Engineer: The target is a two-component system response regulator from Stenotrophomonas: MSTPIRVLLVEDQEDLRELLADVIQGAGAEVRTAETANAAMALLREGYRCDVLFSDIHMPGTLSGADLASYVQRTLPEATVILASGHPRFQLAPLPAGTLFLQKPFRLNQFMELIQPRA

The starting nanobody, numbered sequentially along its chain, is: QVQLQESGGGLVQAGGSLRLSCAASGYTFSTYGVGWYRQAPGKEREFVAAIYIGGSTNYADSVKGRFTISRDNAKNTVYLQMNSLKPEDTAVYYCAATGVFGPEGEYWGQGTQVTVSS

Structure prediction before any mutation:
Amino acid sequence: MSTPIRVLLVEDQEDLRELLADVIQGAGAEVRTAETANAAMALLREGYRCDVLFSDIHMPGTLSGADLASYVQRTLPEATVILASGHPRFQLAPLPAGTLFLQKPFRLNQFMELIQPRA
Amino acid sequence: QVQLQESGGGLVQAGGSLRLSCAASGYTFSTYGVGWYRQAPGKEREFVAAIYIGGSTNYADSVKGRFTISRDNAKNTVYLQMNSLKPEDTAVYYCAATGVFGPEGEYWGQGTQVTVSS
């Protein structure tokens, strides 16, 4: 039996955070949520490990999703890192190498294609 | 140990300007995300602005276009330039810093009072 994938979901908008968490759980994955990159960083430093990080880029707080992504890529190199924004990628500063990008608004099937492990 | 000291607060008339400073000692500020928060009496502390490790910035909607955050890594200092001040900007302003690859923890200054009179 395989262990479910573990998703760290970082989203400051409560309604979207709850919706995405439900979708992840419904697909048989485990989800841990955070409202800010600062809170997510604290979880990781306390020993939480994830297979997937999904985070907004800009949220209230002293850290961005890009800062969080850099940390995860260094400390959990096998993890998939997905960054989301309401702005198209060309309007953003360069993202950390190897990250995946999802522009808001997105369809749930786009989201799930990025979350699920590759066969 | 990172220690943060805010300065530059005071009393100013509406429409005026102030520049807050947040000076760090102990460690190099360039590896930290730095932000400003504020708290008015009887209200919860709210996010104002951040400057991230890579230099991009983020602002609360209520201050966009009026406030500018910047950083001088040579002086280990972050600034908040506050223009077109309004009475609702009255609060204690706090500097906060979080390292990604440096010493763990979230560090806070003691706060500096900004009072905007009409």
């Amino acid at each position: 039996m395989s262990t479910p994938i573990r998703v760290l979901l970082v989203e400051d908008q409560e309604d979207l955070r709850e919706l995405l968490a439900d979708v992840i759980q419904g697909a048989g994955a485990e989800v841990r949520t955070a409202e800010t990159a600062n809170a997510a960083m604290a979880l990781l430093r306390e020993g939480y490990r994830c297979d997937v990080l999904f985070s907004d880029i800009h949220m209230p707080g002293t850290l961005s999703g890009a800062d969080l992504a850099s940390y995860v890529q260094r400390t959990l190199p096998e993890a998939t890192v997905i960054l989301a924004s309401g702005h198209p990628r060309f309007q953003l500063a360069p993202l950390p190498a190897g990250t995946l990008f999802l522009q808001k608004p997105f369809r749930l099937n786009q989201f799930m294609e990025l979350i699920q492990p590759r066969a | 140990q990172v220690q943060l000291q805010e300065s530059g607060g005071g009393l100013v008339q509406a429409g005026g300007s102030l520049r807050l400073s947040c000076a760090a000692s102990g460690y190099t500020f360039s590896t930290y995300g730095v932000g400003w928060y504020r708290q008015a009496p009887g209200k919860e502390r709210e996010f104002v602005a951040a400057i991230y490790i890579g230099g991009s910035t983020n602002y609360a909607d209520s201050v966009k276009g009026r406030f500018t955050i910047s950083r001088d890594n040579a002086k280990n200092t972050v600034y908040l330039q506050m223009n077109s001040l309004k009475p609702e900007d009255t609060a204690v302003y706090y500097c906060a810093a979080t390292g990604v690859f440096g010493p763990e923890g979230e560090y806070w200054g003691q706060g500096t009072q900004v009072t905007v009179s009409s």

Analyst: All structures and changes in binding here are computed, and none is confirmed by measurement.

Engineer: Does Phe101 to Glu, in the binder's CDR3, compromise recognition of the target?

Analyst: No, predicted recognition is about the same, so we keep the starting design. The ring lies against the target's Tyr71 and Arg74, whereas glutamate forms a salt bridge with Arg74. Charge pairing may make up for the lost packing.

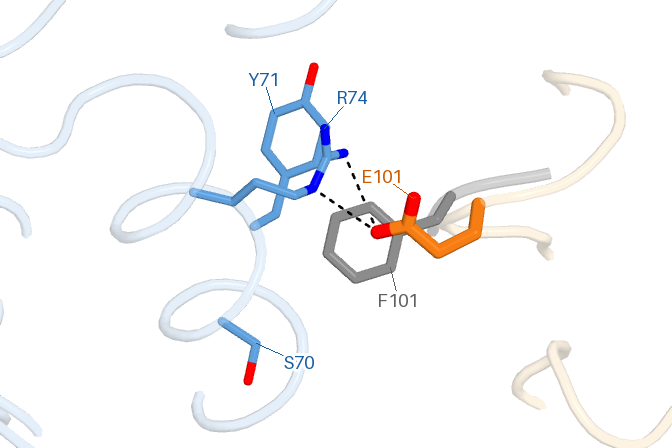
Phe101 to Glu beside Ser70, Tyr71 and Arg74, with the old side chain gray, the new one orange and target residues blue. In every panel, a dashed line is a polar contact in that particular model; some don't hold up in repeat predictions, and the text doesn't count them.

Engineer: Does Asn58 to Leu, in CDR2, retain, exceed or fall short of the starting design's binding?

Analyst: It falls far short in the prediction. Asn58 hydrogen-bonds to the backbone of the target's Met59. Leucine is similar in size but its side chain cannot make that bond, which may be why the variant finds no reliable placement.

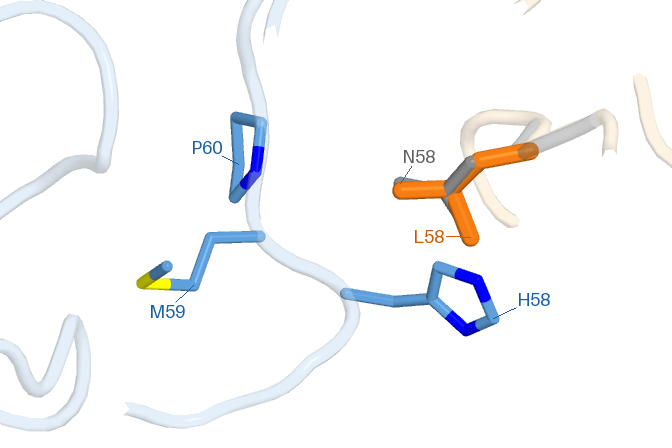
Asn58 to Leu, overlaid on the earlier pose, near target His58, Met59 and Pro60.

Engineer: Do Ile53 to Asn in CDR2 and Glu104 to Tyr in CDR3 disrupt association?

Analyst: Yes, predicted association is severely disrupted. Ile53 only grazes the target's Asp67, while Glu104 rests against its Arg45. Removing a negative charge beside arginine could hurt, but the modelled complex is uncertain and neither mutation can be singled out.

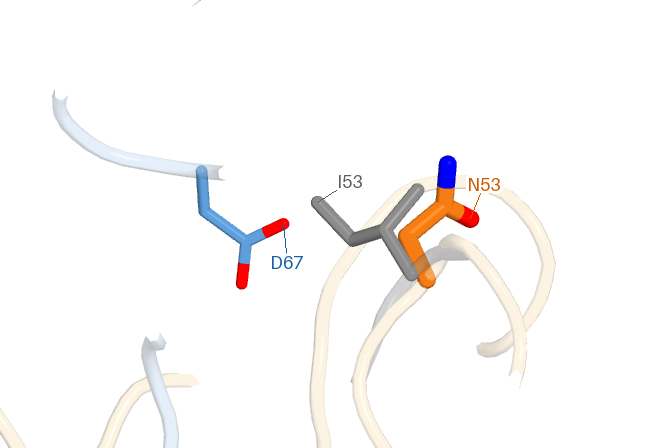
Ile53 to Asn, overlaid on the earlier pose, near target Asp67.

Engineer: Are Gly99 to Tyr, Gly105 to Tyr and Glu106 to Ser tolerated without loss of affinity?

Analyst: No, much of the predicted affinity is lost, and no dependable binding mode emerges. Gly99 hydrogen-bonds through its backbone to the target's Arg45, while Gly105 and Glu106 just brush Arg45 and Asn38, respectively. Bulky rings replacing flexible glycines might distort CDR3.

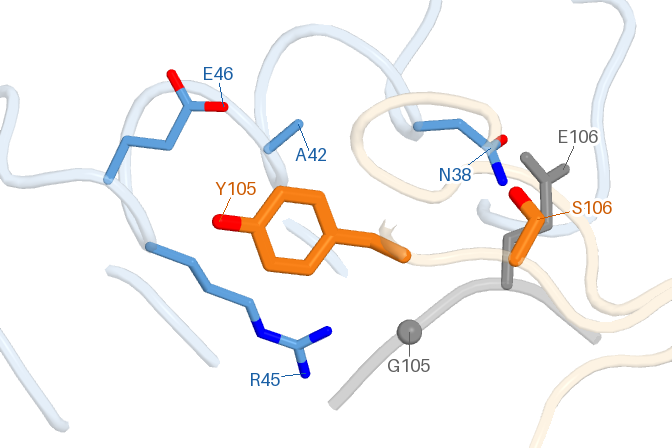
Gly105 to Tyr and Glu106 to Ser, overlaid on the earlier pose, near target Asn38, Ala42, Arg45 and Glu46.

Engineer: Do Tyr52 to Phe and Thr57 to Asn, both in CDR2, weaken or strengthen association?

Analyst: They are predicted to strengthen it, making this the best design so far. Either ring sits against the target's loop at His58, Thr62, Leu63 and Ser64, so the hydroxyl seems dispensable. Position 57 only skims His58 before and after. These unchanged contacts don't explain the gain.

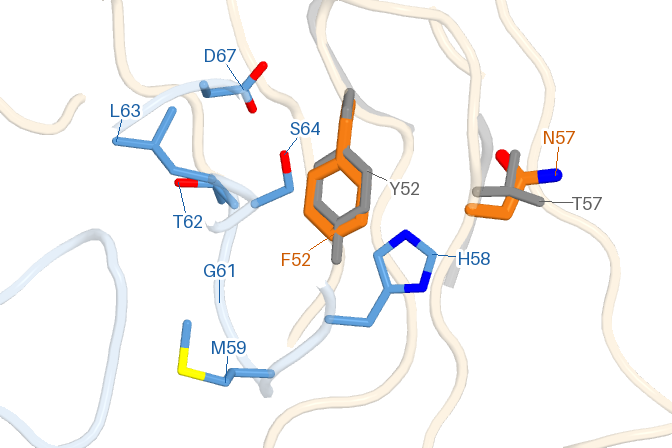
Tyr52 to Phe and Thr57 to Asn by target His58, Thr62, Leu63 and Ser64.

Engineer: Would a variant with Val34 to Thr in CDR1 and Gly54 to Arg in CDR2 outcompete that design?

Analyst: No, it is expected to lose badly. Val34 and Gly54 have only marginal contact with the target's Thr62 and Asp67, respectively, and the variant cannot be placed with confidence. The contacts leave the cause open.

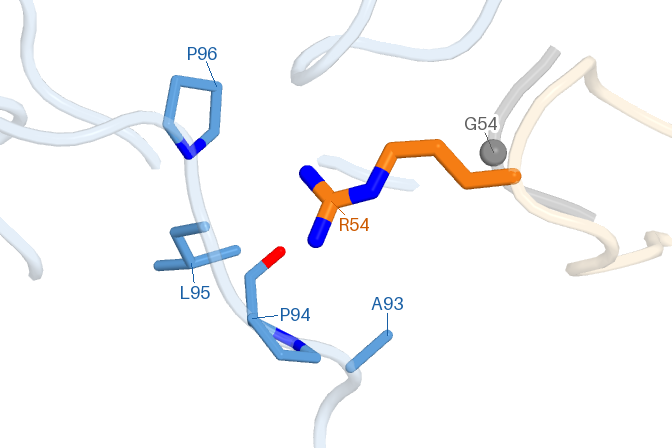
Gly54 to Arg, overlaid on the earlier pose, near target Ala93, Pro94, Leu95 and Pro96.

Engineer: Do Phe52 to His and Thr98 to Ile, in CDR2 and CDR3, compromise recognition?

Analyst: Yes, predicted recognition suffers greatly. Histidine gains a hydrogen bond to the backbone of the target's Gly61 but leaves its His58. Isoleucine still meets Leu63 but lacks threonine's hydrogen bonds to Asn38 and Thr62, and the binder's Val100 slips off Leu63. The new bond apparently cannot cover these losses.

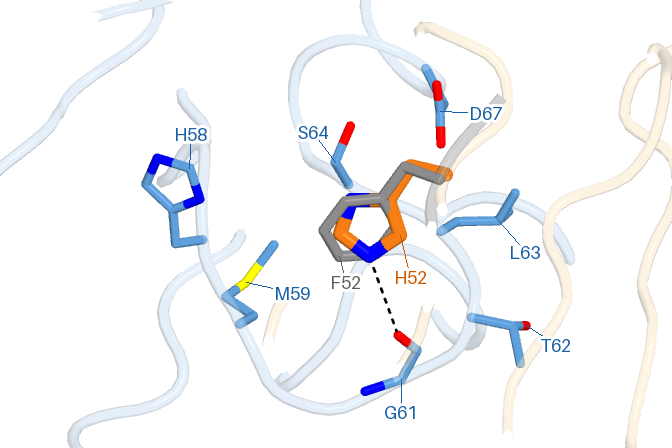
Phe52 to His among target His58, Gly61, Thr62, Leu63 and Ser64.

Engineer: How does Glu106 to Asp alone compare with the best design so far?

Analyst: It retains about the same predicted binding and is not adopted. Both acids make only glancing contact with the target's Asn38, so shortening this CDR3 side chain seems to matter little here.

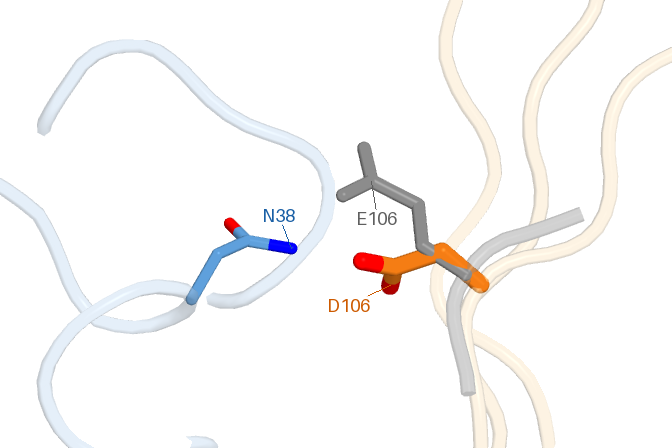
Glu106 to Asp near target Asn38.

Engineer: Do Thr98 to Asn and Gly99 to Glu disrupt association?

Analyst: Yes, association is predicted to be weaker. Position 98 stays against the target's Leu63 but trades hydrogen bonds with Asn38 and Thr62 for one with Arg45, and position 99 keeps its backbone bond. Glu106 takes over the bonds to Asn38 and Thr62, while Val100 moves from Met41 and Leu63 to Asp67, and Glu104 leaves Arg45. CDR3 seems to settle into a poorer fit.

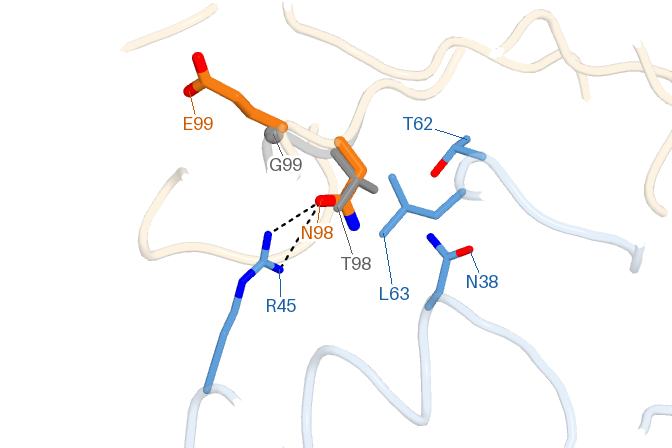
Thr98 to Asn and Gly99 to Glu near target Asn38, Arg45, Thr62 and Leu63.

Engineer: Are Gly33 to Asn in CDR1, Thr98 to Arg and Glu106 to Asp tolerated together?

Analyst: Yes, and predicted affinity even improves, so all three are carried forward. Gly33 hardly reaches the target, but asparagine hydrogen-bonds to its Thr62 backbone and Asp67. Arg98 gives up threonine's hydrogen bonds and lies along Thr62 and Leu63, close to the like-charged Arg45. Asp106 now bonds to Thr62.

Elsewhere, the binder's Tyr37, Asn58 and Val100 gain contact with Thr62, His58 and Asp67, respectively. Phe52 leaves Thr62, Val100 leaves Met41, and Gly99 loses its bond to Arg45. The new polar network plausibly outweighs the costs, though this step cannot divide the credit.

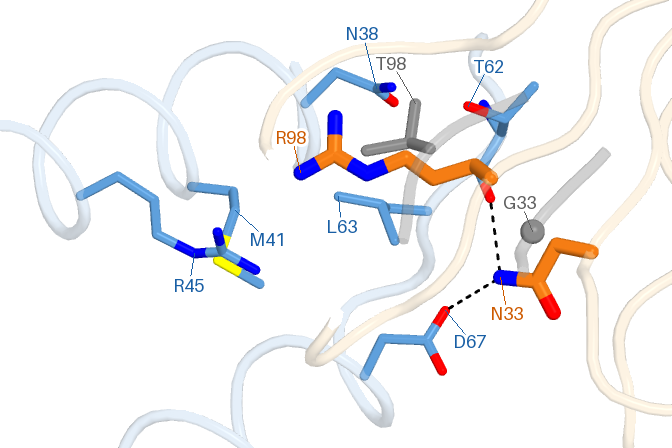
Thr98 to Arg and Gly33 to Asn near target Arg45, Thr62, Leu63 and Asp67.

Engineer: Does Val34 to Met weaken or strengthen association?

Analyst: It does neither in the prediction, so valine stays. Neither side chain keeps up any contact with the target, which probably explains the indifference.

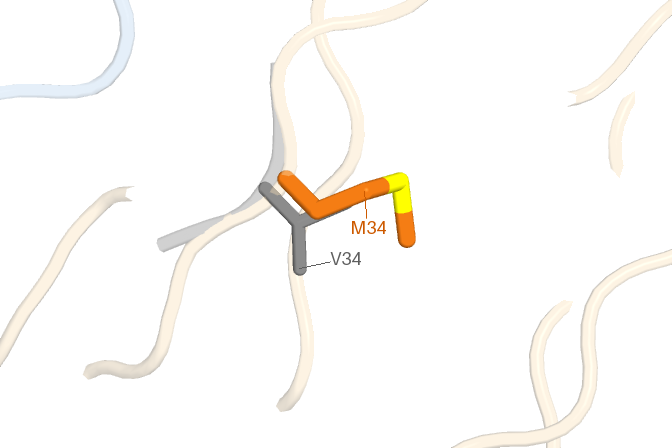
Val34 to Met, with no target residue close enough to show.

Engineer: Would Gly54 to Asp outcompete the best design so far?

Analyst: Yes, it is predicted to, and it takes that design's place. Glycine has no lasting contact here, whereas aspartate reaches Ala93 in a target loop. Alanine offers no charge to pair with, so the benefit may come from a closer fit by a short side chain.

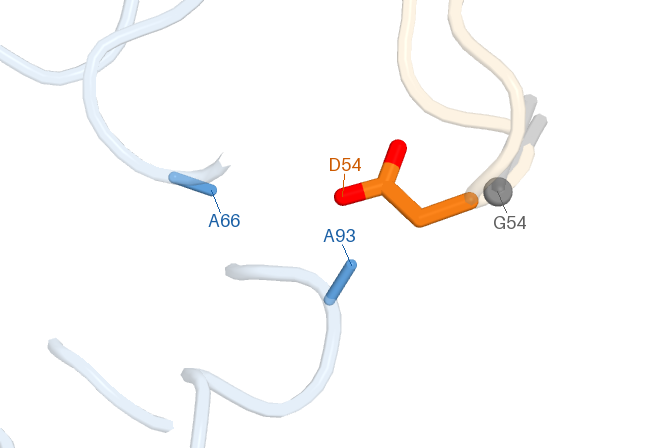
Gly54 to Asp near target Ala66 and Ala93.

Engineer: Does Asn58 to Leu compromise recognition in this newer design?

Analyst: Yes, predicted recognition again drops sharply, with no trustworthy pose. Asn58 now nestles against the target's His58 as well as bonding to the Met59 backbone. The same result in both designs suggests that its polar amide matters.

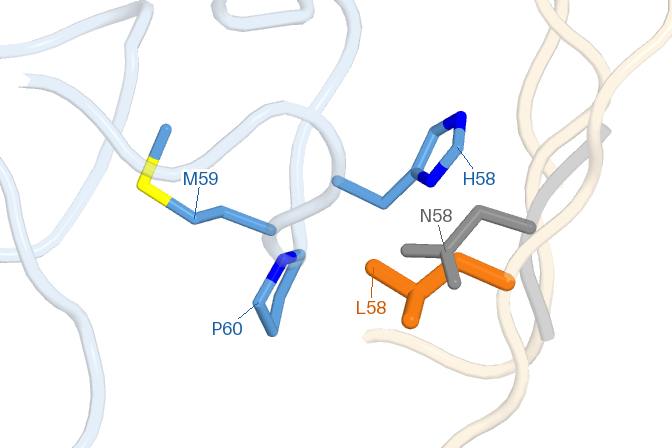
Asn58 to Leu beside target His58, Met59 and Pro60.

Engineer: How do Phe101 to Leu, Gly102 to Asp and Asp106 to Val compare with the best design so far?

Analyst: Together they fall far short of its predicted binding, and the variant's position is unresolved. Phe101 covers Ser70, Tyr71 and Arg74 on a target helix, the Gly102 backbone bonds to Arg45, and Asp106 bonds to Thr62. Valine's side chain cannot make that bond, and replacing glycine may strain the loop. Since glutamate was tolerated at 101 earlier, we can't simply blame the missing ring.

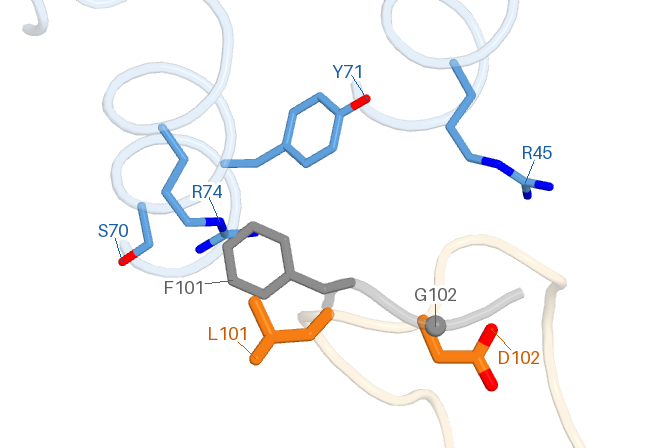
Phe101 to Leu and Gly102 to Asp near target Arg45, Ser70, Tyr71 and Arg74.

Engineer: Does reverting Asn33 to Gly disrupt association?

Analyst: Yes, severely, according to the prediction, which yields no convincing complex. Glycine removes the amide that links the target's Thr62 backbone and Asp67. The earlier designs managed with glycine, so this arrangement seems to have become dependent on asparagine.

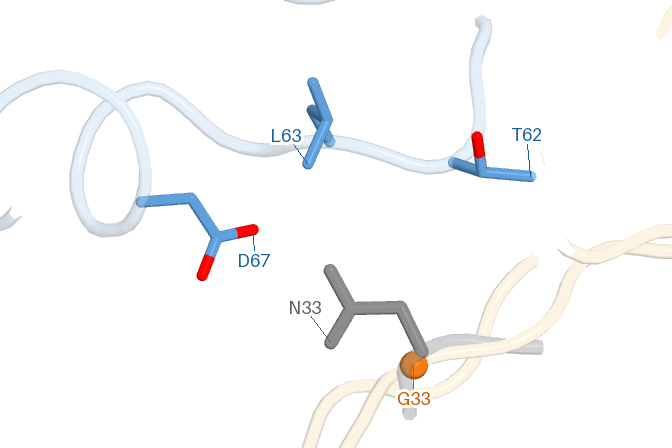
Asn33 to Gly, overlaid on the earlier pose, near target Thr62, Leu63 and Asp67.

Engineer: Are Asn33 to Met and Glu104 to Gln tolerated without loss of affinity?

Analyst: No, predicted affinity falls steeply and the pose is uncertain. Methionine supplies bulk but cannot reproduce those hydrogen bonds. Glu104 lies only loosely beside the target's Asn38, Met41, Ala42 and Arg45. Losing Asn33 could be enough, given the glycine result, though neutralizing Glu104 may contribute.

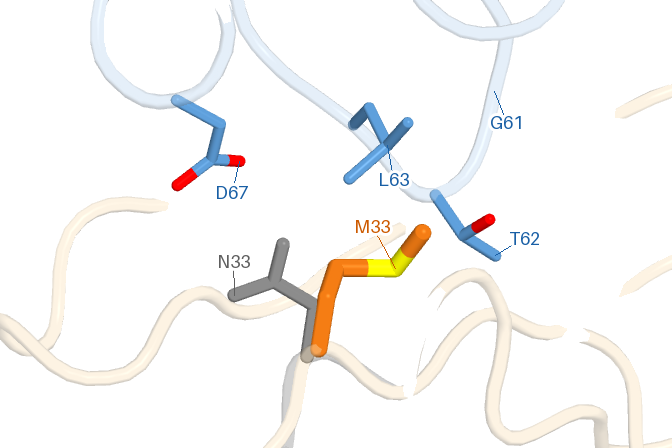
Asn33 to Met, overlaid on the earlier pose, near target Gly61, Thr62, Leu63 and Asp67.

Engineer: Which design is best overall?

Analyst: The one combining Gly33 to Asn, Tyr52 to Phe, Gly54 to Asp, Thr57 to Asn, Thr98 to Arg and Glu106 to Asp. It is predicted to bind far better than the start, with a confidently modelled interface: QVQLQESGGGLVQAGGSLRLSCAASGYTFSTYNVGWYRQAPGKEREFVAAIFIDGSNNYADSVKGRFTISRDNAKNTVYLQMNSLKPEDTAVYYCAARGVFGPEGDYWGQGTQVTVSS

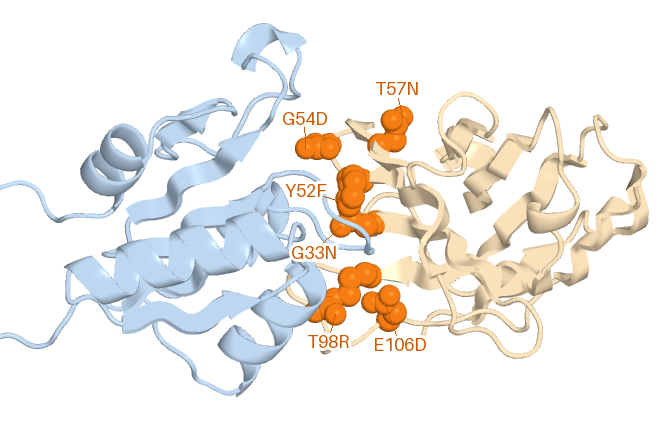
The whole final complex, with the target pale blue, the binder pale orange and the changed side chains as orange spheres.

Engineer: What does this target want from a binder?

Analyst: The predictions favor a grip on its loop from His58 to Ser64. Short polar side chains on the binder supply hydrogen bonds: Asn58 to the Met59 backbone, Asn33 to the Thr62 backbone and nearby Asp67, Ser56 to His58, and Asp106 to Thr62. Phe52 and the framework's Tyr37 and Phe47 lay aromatic rings against that loop, Arg98 runs along it, and Asp54 adds contact at Ala93.

On the target's helices, Arg45 bonds to the backbone of the binder's Val100 and Gly102, while the patch around Arg74 accepted either phenylalanine or, in the starting design, glutamate at 101. Above all, the predictions favor keeping the amides at 33 and 58, so avoid nonpolar replacements there. Replacing CDR3 glycines or Glu104, or putting arginine at 54, also looks risky, though those mutations appear only in combinations.